Scientist: What is the starting design, and how does it sit on its target, inosine-5'-monophosphate dehydrogenase?

The target sequence is: MTVREYMTPNPVTVSPQTPVSEAAERMKRGQFRRLPVMQGDELVGIVTDRDLKEAMPSDATALSIWEIGYLIARLTVGEIMTKQPLTVVDTLPLQAAAKILLEAKVGGLPVMHGGKLVGVITVTDVLRAFLEREAELLVGAEETSAEASAGPR

The starting 68-residue minibinder is: MTEEFKRRYAQNQVFKARLALRLVKKFPKNSKNYKYYKRRFYVYKERVKEVGGPELKEMLELVKEIEQ

Co-folded model of the target and the binder:
């Protein structure tokens, strides 16, 4: 099992200059929890829904509306993103990517091929791969058990 | 964690702390948003302290600045 097999290919991205509000809308519209941040063809960061929540207090929309709206409306992805994100290559074994996710305590990693962004691999993708593998092993065990019950080998 | 990962993590926390400090300065002292971003600043400071390393020196300079 490799990262390429289970990654989300061709992810939606943003730029460092993208307003935080637009990044939030893209996350909501596509049901993404994170977006790679690209400057031209270069991966320069990653931004998450948690980064957006931490940058914008929960009741910011209700307070000193003029000042908050002015400042928060001007926040950009580049100001809140995680710079120099850890990445993996698409040929990396999925188990190695899972270890990186756990050790780095991140929910997802940009996936690279030949220096270009090709996907995102998440904890959910790893869990899905595990469940698919478990189902395959259970089918194999049931077939082996059925053969043993039908007669000796 | 590798040492390289720890350095990048700590550097990102310092970067976020600098943003929080910048935002704190734009709100009236003791306003709701001032308090919010001040709390965020100290979260980032604690994360740098937990990891350890050279970034703590930079964080302590920022602490002097936010406490002025």
């Amino acid at each position: 099992m490799t990262v390429r097999e289970y990654m989300t290919p061709n992810p939606v991205t943003v730029s460092p200059q993208t307003p935080v509000s637009e990044a939030a809308e893209r996350m909501k519209r596509g049901q993404f929890r994170r977006l790679p941040v690209m400057q031209g063809d270069e991966l320069v960061g990653i931004v998450t829904d948690r980064d957006l929540k931490e940058a914008m207090p929960s009741d910011a929309t209700a307070l000193s509306i003029w000042e908050i709206g002015y400042l928060i409306a001007r926040l950009t992805v580049g100001e809140i993103m995680t710079k120099q994100p850890l990445t993996v290559v698409d040929t990396l074994p999925l188990q190695a990517a899972a270890k990186i996710l756990l050790e780095a305590k991140v929910g997802g990693l940009p996936v690279m091929h030949g220096g270009k962004l090709v996907g995102v691999i998440t904890v959910t993708d790893v869990l899905r791969a595990f469940l698919e593998r478990e189902a395959e092993l259970l089918v194999g065990a049931e077939e082996t058990s059925a053969e043993a019950s039908a007669g000796p080998r | 964690m590798t040492e390289e990962f720890k350095r990048r993590y700590a550097q990102n926390q310092v970067f976020k702390a600098r943003l929080a400090l910048r935002l704190v300065k734009k709100f009236p002292k003791n306003s709701k948003n001032y308090k919010y971003y001040k709390r965020r600043f100290y979260v980032y400071k604690e994360r740098v302290k937990e990891v350890g390393g050279p970034e703590l020196k930079e964080m302590l300079e920022l602490v002097k600045e936010i406490e002025q």

Colleague: All structures and outcomes here are computed predictions rather than measurements. The binder uses two helices. On the first, Phe5 and Arg8 rest against target Leu86, Asn12 hydrogen-bonds to the backbone of target Lys83, and Lys16 and Arg22 form salt bridges with target Asp51 and Glu79. On the second, Tyr36 and Tyr37 hydrogen-bond to the backbone of target Glu54 and Ala55, while Arg40 pairs with that glutamate's charge.

Scientist: What happens in the first round, with p.Phe5Gln?

Colleague: It ranks higher and becomes the baseline, the design that subsequent swaps build on. Glutamine lies against target Leu86 as phenylalanine did, so an aromatic ring seems unnecessary, though the contacts don't explain the gain.

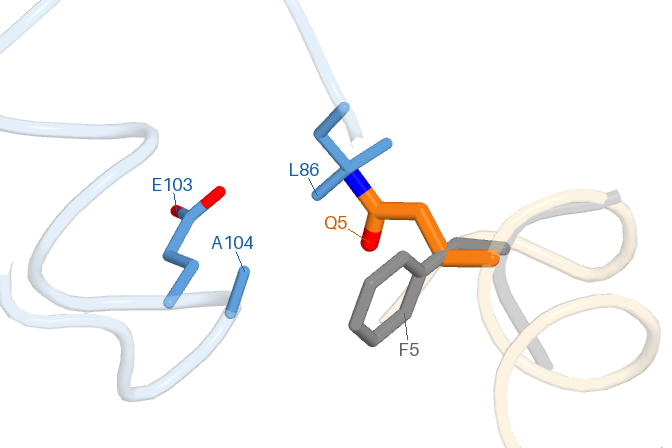
The p.Phe5Gln swap, with the old side chain gray, the new one orange, and target Leu86, Glu103 and Ala104 blue. These views use one predicted model apiece and draw its polar contacts as dashes; the text follows the consensus of the predictions, so the two can differ.

Scientist: And p.Lys32Pro, in the second helix?

Colleague: It ranks about the same, so the baseline stands. Lysine touches target Thr61 in the baseline, whereas proline finds no consistent partner, suggesting that contact contributes little.

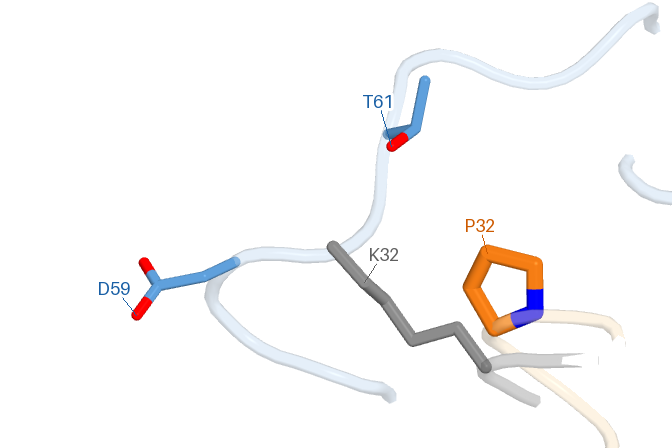
The p.Lys32Pro swap near target Asp59 and Thr61.

Scientist: What about p.Asn12Asp?

Colleague: It is predicted to bind far more weakly. Asparagine fits against target Thr82 and Lys83 and bonds to the latter's backbone, while the variant cannot be placed reliably. Aspartate has a similar shape but is charged and lacks the amide's hydrogen-bond donor, which may explain the loss.

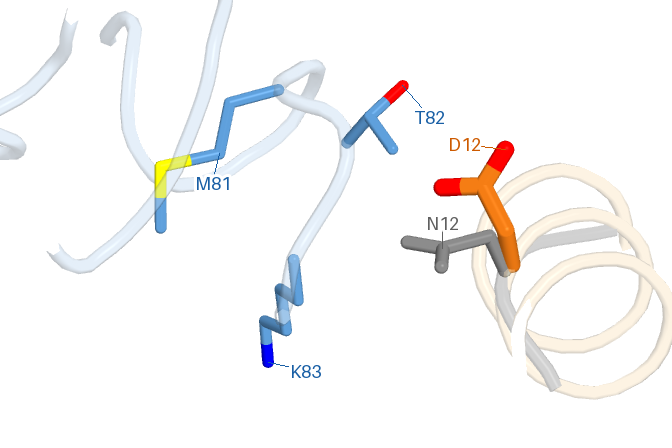
The p.Asn12Asp variant laid onto the earlier pose, beside target Met81, Thr82 and Lys83.

Scientist: How does p.Leu19Gly fare, in the first helix?

Colleague: It ranks lower, and leucine stays. Leucine only grazes target Leu75, Glu79 and Ile80, yet with glycine the binding arrangement is uncertain. Glycine may both remove useful nonpolar surface and loosen the helix.

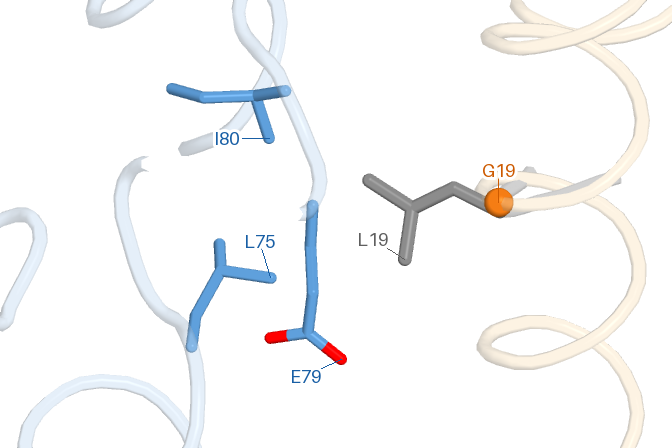
The p.Leu19Gly swap with target Leu75, Glu79 and Ile80.

Scientist: What does p.Tyr36Phe do?

Colleague: It is predicted to bind more tightly and is carried forward. The hydrogen bond to the backbone of target Glu54 goes, but the ring still covers target Met56 and Pro57, so packing probably matters more than the hydroxyl. Elsewhere, binder Leu19 gains contact with target Glu79, and binder Phe27 leaves target Leu71.

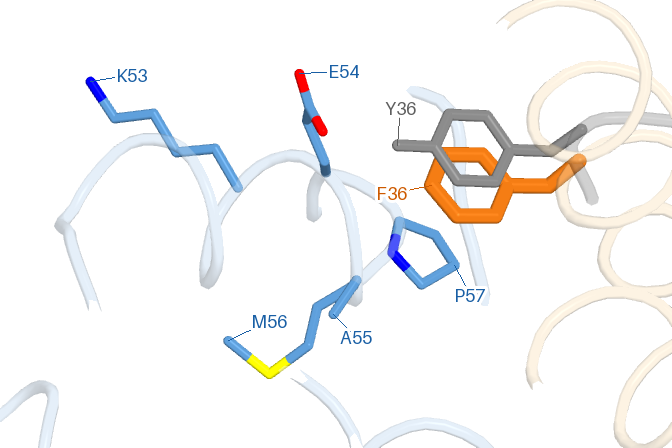
The p.Tyr36Phe swap along target Lys53 through Pro57.

Scientist: And p.Arg8Val?

Colleague: This is expected to be a stronger binder, and it becomes the baseline. Arginine leans on target Leu86, whereas the short, uncharged valine just brushes target Lys83 and Gln84. Those lighter contacts offer no clear reason for the improvement.

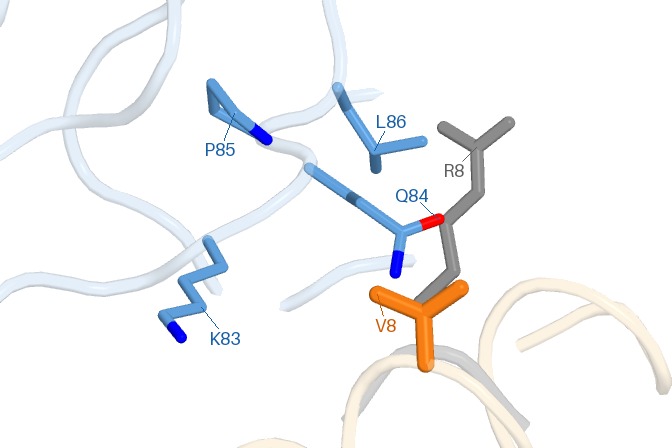
The p.Arg8Val swap beside target Lys83 through Leu86.

Scientist: What comes of p.Lys26Val, at the end of the first helix?

Colleague: It ranks lower and is dropped. Both side chains touch target Leu71, so the contacts leave this unexplained. Branched valine may suit the helix less well than lysine does.

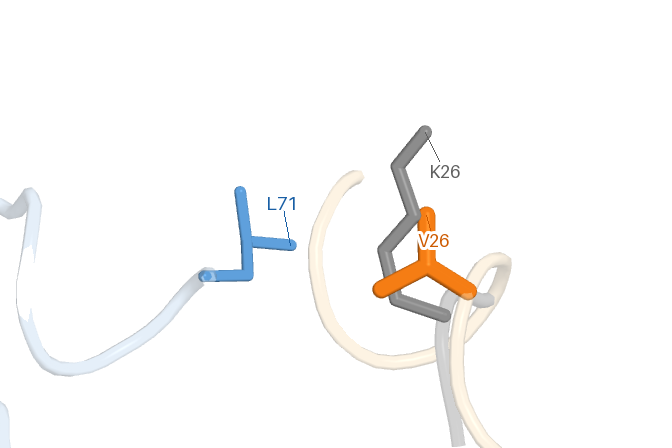
The p.Lys26Val swap next to target Leu71.

Scientist: And the combination p.Gln11Ser/p.Lys26Val?

Colleague: That ranks far lower, and neither swap is kept. In the first helix, Gln11 skims target Gln84, but the shorter serine has no stable contact. Val26 now also loses target Leu71. The drop exceeds that for valine alone, suggesting serine adds a cost in this pairing.

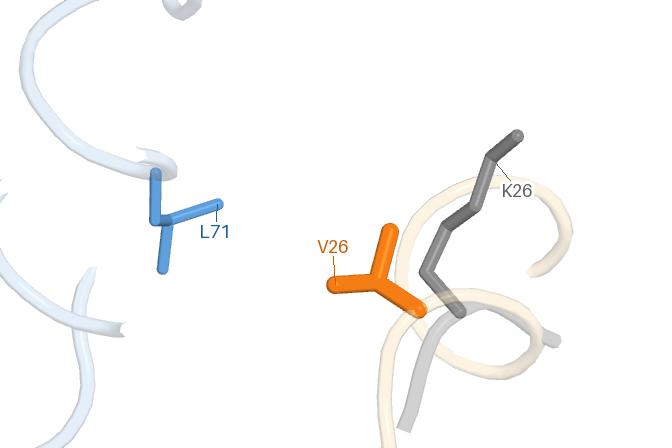
The p.Lys26Val swap from the paired variant, with target Leu71.

Scientist: The next round is p.Arg40Lys. What happens?

Colleague: Binding is predicted to be much weaker, so arginine stays. Lysine still lies against target Glu54 but, despite its positive charge, makes no salt bridge. That is the visible difference, although it need not be the cause.

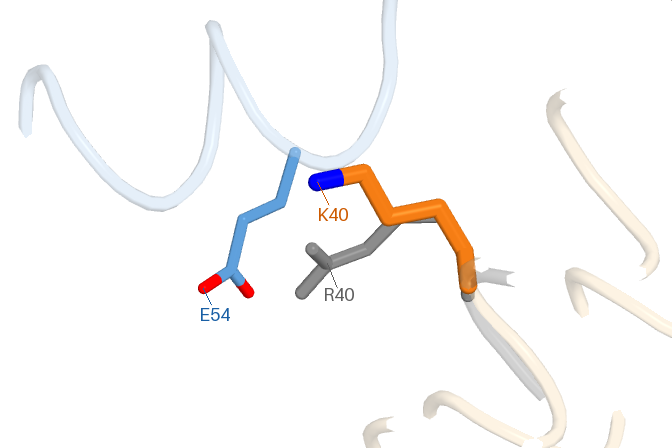
The p.Arg40Lys swap beside target Glu54.

Scientist: What about p.Met1Asn, at the binder's tip?

Colleague: It is expected to be a weaker binder and is set aside. Methionine lightly touches target Glu103 and Ala104, while asparagine holds no contact. Binder Val8 gains target Gln84, but binder Leu19 loses target Leu75 and Glu79, so the cost may be indirect.

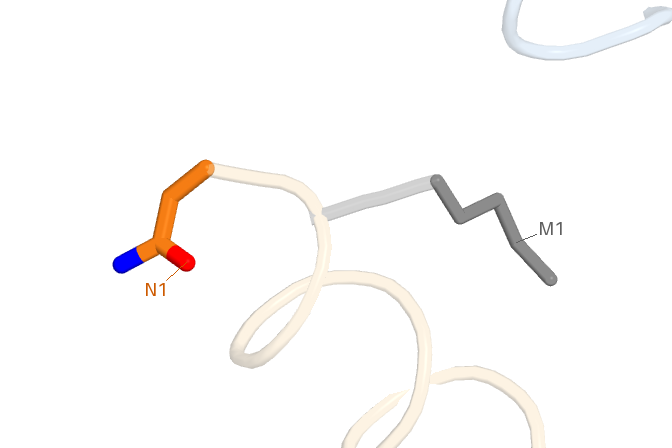
The p.Met1Asn swap, with the old binder laid onto the new pose.

Scientist: And p.Asn33Leu, in the second helix?

Colleague: Tighter binding is predicted, and leucine joins the baseline. Asparagine hardly reaches target Pro57, Glu67 and Ile68, whereas leucine nestles among target Pro57, Leu63, Glu67 and Leu71. A hydrophobic side chain plausibly suits this largely nonpolar patch. Binder Lys26 also moves from target Leu71 to Tyr70, binder Phe27 meets that tyrosine, and binder Phe36 gains target Ala55.

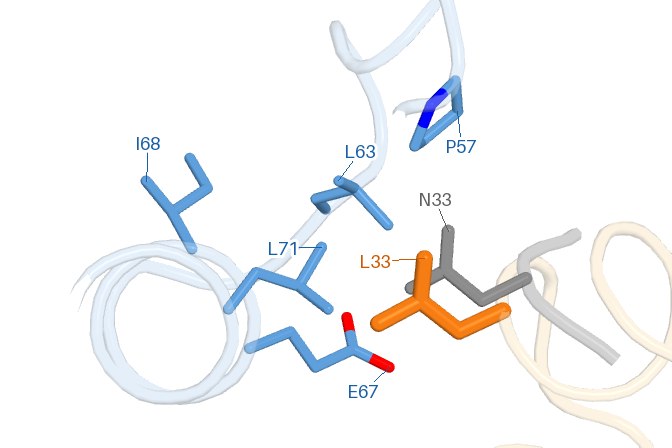
The p.Asn33Leu swap among target Pro57, Leu63, Glu67, Ile68 and Leu71.

Scientist: How does p.Asn12Glu/p.Phe36Tyr compare?

Colleague: It ranks far lower, leaving the baseline unchanged. Glu12 loses asparagine's contacts with target Thr82 and Lys83, hydrogen bond included. Tyr36 keeps target Pro57 but trades Ala55 and Met56 for Leu63. The binder shifts: its Phe15, Lys16 and Leu19 part from target Lys83, Asp51 and Leu75, while its Leu19, Phe27 and Lys32 meet target Ile80, Leu71 and Glu67. Earlier rounds cast suspicion on both swaps, and this one cannot separate them.

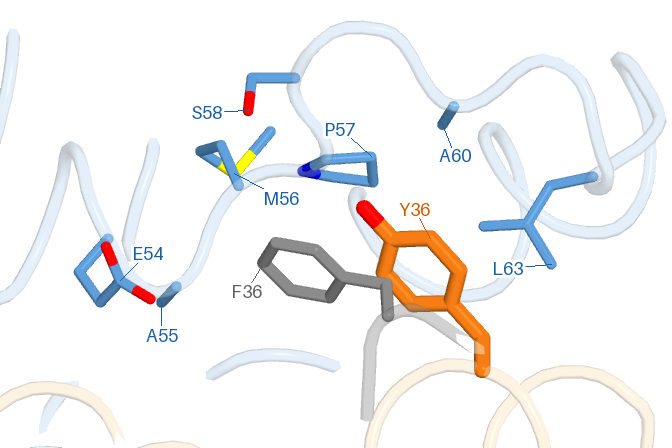
The p.Phe36Tyr swap from the pair, near target Ala55, Met56, Pro57 and Leu63.

Scientist: What does p.Phe15Gln do, in the first helix?

Colleague: The ranking is essentially unchanged, and phenylalanine stays. Its ring rests on target Glu79 and Lys83, while glutamine makes no lasting contact, so that packing appears dispensable.

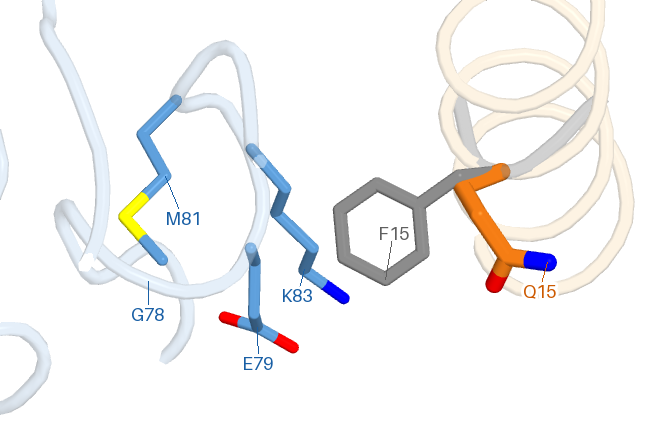
The p.Phe15Gln swap with target Gly78, Glu79, Met81 and Lys83.

Scientist: And p.Asn12Tyr?

Colleague: It is expected to be a much weaker binder. Asparagine's fit against target Thr82 and Lys83 gives way to an uncertain placement. The ring may be too bulky so near the target backbone.

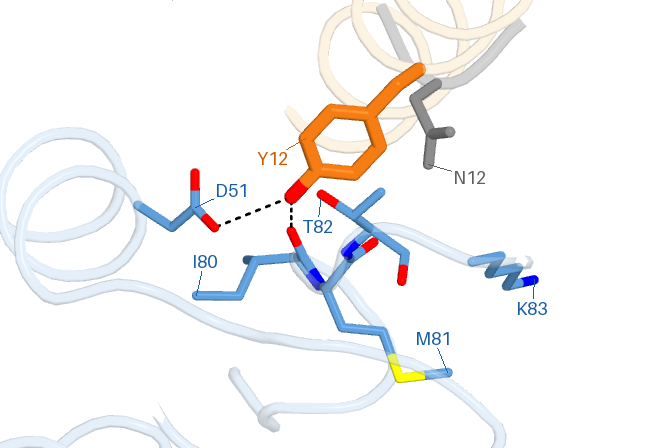
The p.Asn12Tyr swap near target Asp51 and Ile80 through Lys83.

Scientist: What about p.Asn12Ile?

Colleague: It also ranks far lower, with no dependable pose, so asparagine remains. Isoleucine is closer in size, but its side chain cannot hydrogen-bond to target Lys83. Together, the variants suggest this site needs a compact, neutral hydrogen-bond donor.

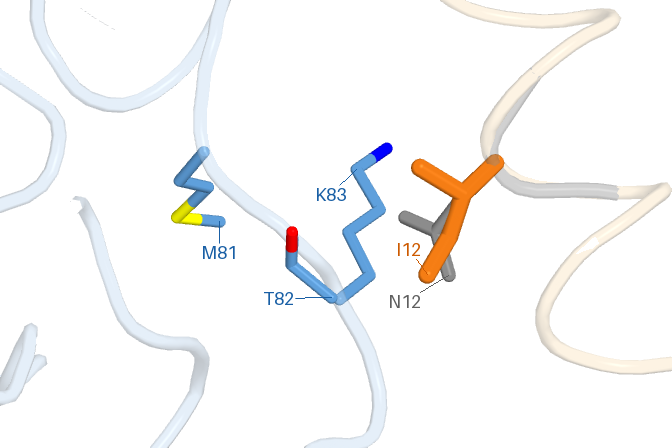
The p.Asn12Ile variant laid onto the earlier pose, beside target Met81, Thr82 and Lys83.

Scientist: How does p.Phe36Ile fare?

Colleague: It is predicted to bind much more weakly and is dropped. Phenylalanine spans target Ala55, Met56 and Pro57, while the variant has no convincing placement. Hydrophobicity alone seems insufficient, and a flat ring probably covers this stretch better than a branched chain.

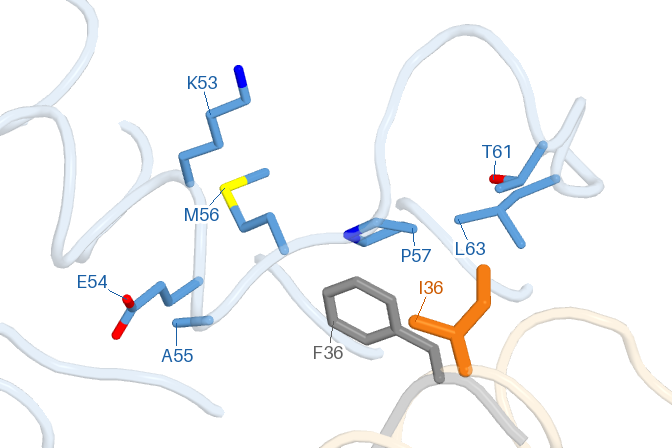
The p.Phe36Ile swap near target Lys53 through Pro57, Thr61 and Leu63.

Scientist: And p.Lys16Val?

Colleague: It ranks far lower, so lysine stays. Valine has neither the reach nor the charge for lysine's salt bridge with target Asp51, and the pose becomes unreliable. That pairing may anchor the first helix.

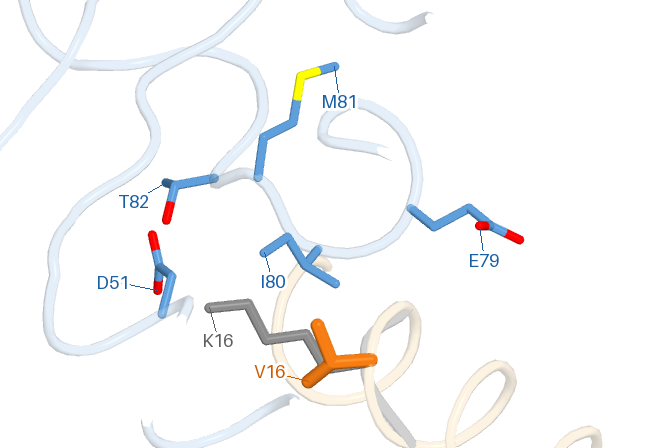
The p.Lys16Val variant laid onto the earlier pose, with target Asp51 and Glu79 through Thr82.

Scientist: What happens with p.Lys32Pro/p.Arg40Met?

Colleague: The pair is predicted to bind more tightly and becomes the baseline. Pro32 keeps lysine's current contact with target Ala62 and adds Leu63, at a helix start where proline is often tolerated. Met40 lies against target Glu54 without a salt bridge, so losing that bridge cannot alone explain the Lys40 result. Binder Ser31 gains a hydrogen bond to target Glu67, binder Phe36 trades target Ala55 for Glu54, and binder Tyr37 settles against target Ala55. Proline alone was neutral on an earlier baseline and methionine is untested alone, so neither gets sole credit.

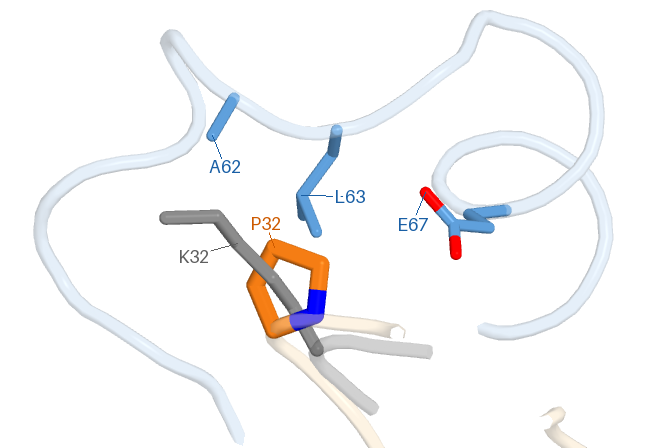
The p.Lys32Pro swap from the pair, with target Ala62, Leu63 and Glu67.

Scientist: Which design is best overall?

Colleague: The one carrying p.Phe5Gln/p.Arg8Val/p.Lys32Pro/p.Asn33Leu/p.Tyr36Phe/p.Arg40Met. It ranks far higher than the start, and its interface is predicted with confidence.

Its sequence is: MTEEQKRVYAQNQVFKARLALRLVKKFPKNSPLYKFYKRMFYVYKERVKEVGGPELKEMLELVKEIEQ

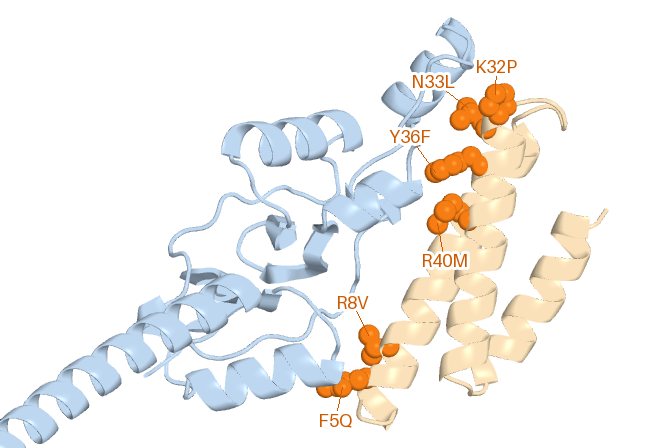
The final complex, with the target pale blue, the binder pale orange, and side chains that differ from the start as orange spheres.

Scientist: So what does this target want from a binder?

Colleague: On the binder's first helix, the predictions favor Asn12 for the backbone of target Lys83, positive Lys16 for target Asp51, and nonpolar Leu19 near target Leu75. On the second, they favor hydrophobic Leu33 among target Pro57, Leu63 and Leu71, and aromatic Phe36 over target Met56 and Pro57. Binder Gln5 and Val8 help for unclear reasons, and Pro32 and Met40 are favored together.

The predictions argue against aspartate, tyrosine or isoleucine at binder position 12, valine at 16 or 26, glycine at 19, isoleucine at 36, lysine at 40 and asparagine at 1. Even swaps that preserve shape, charge or hydrophobic character can carry a large predicted cost.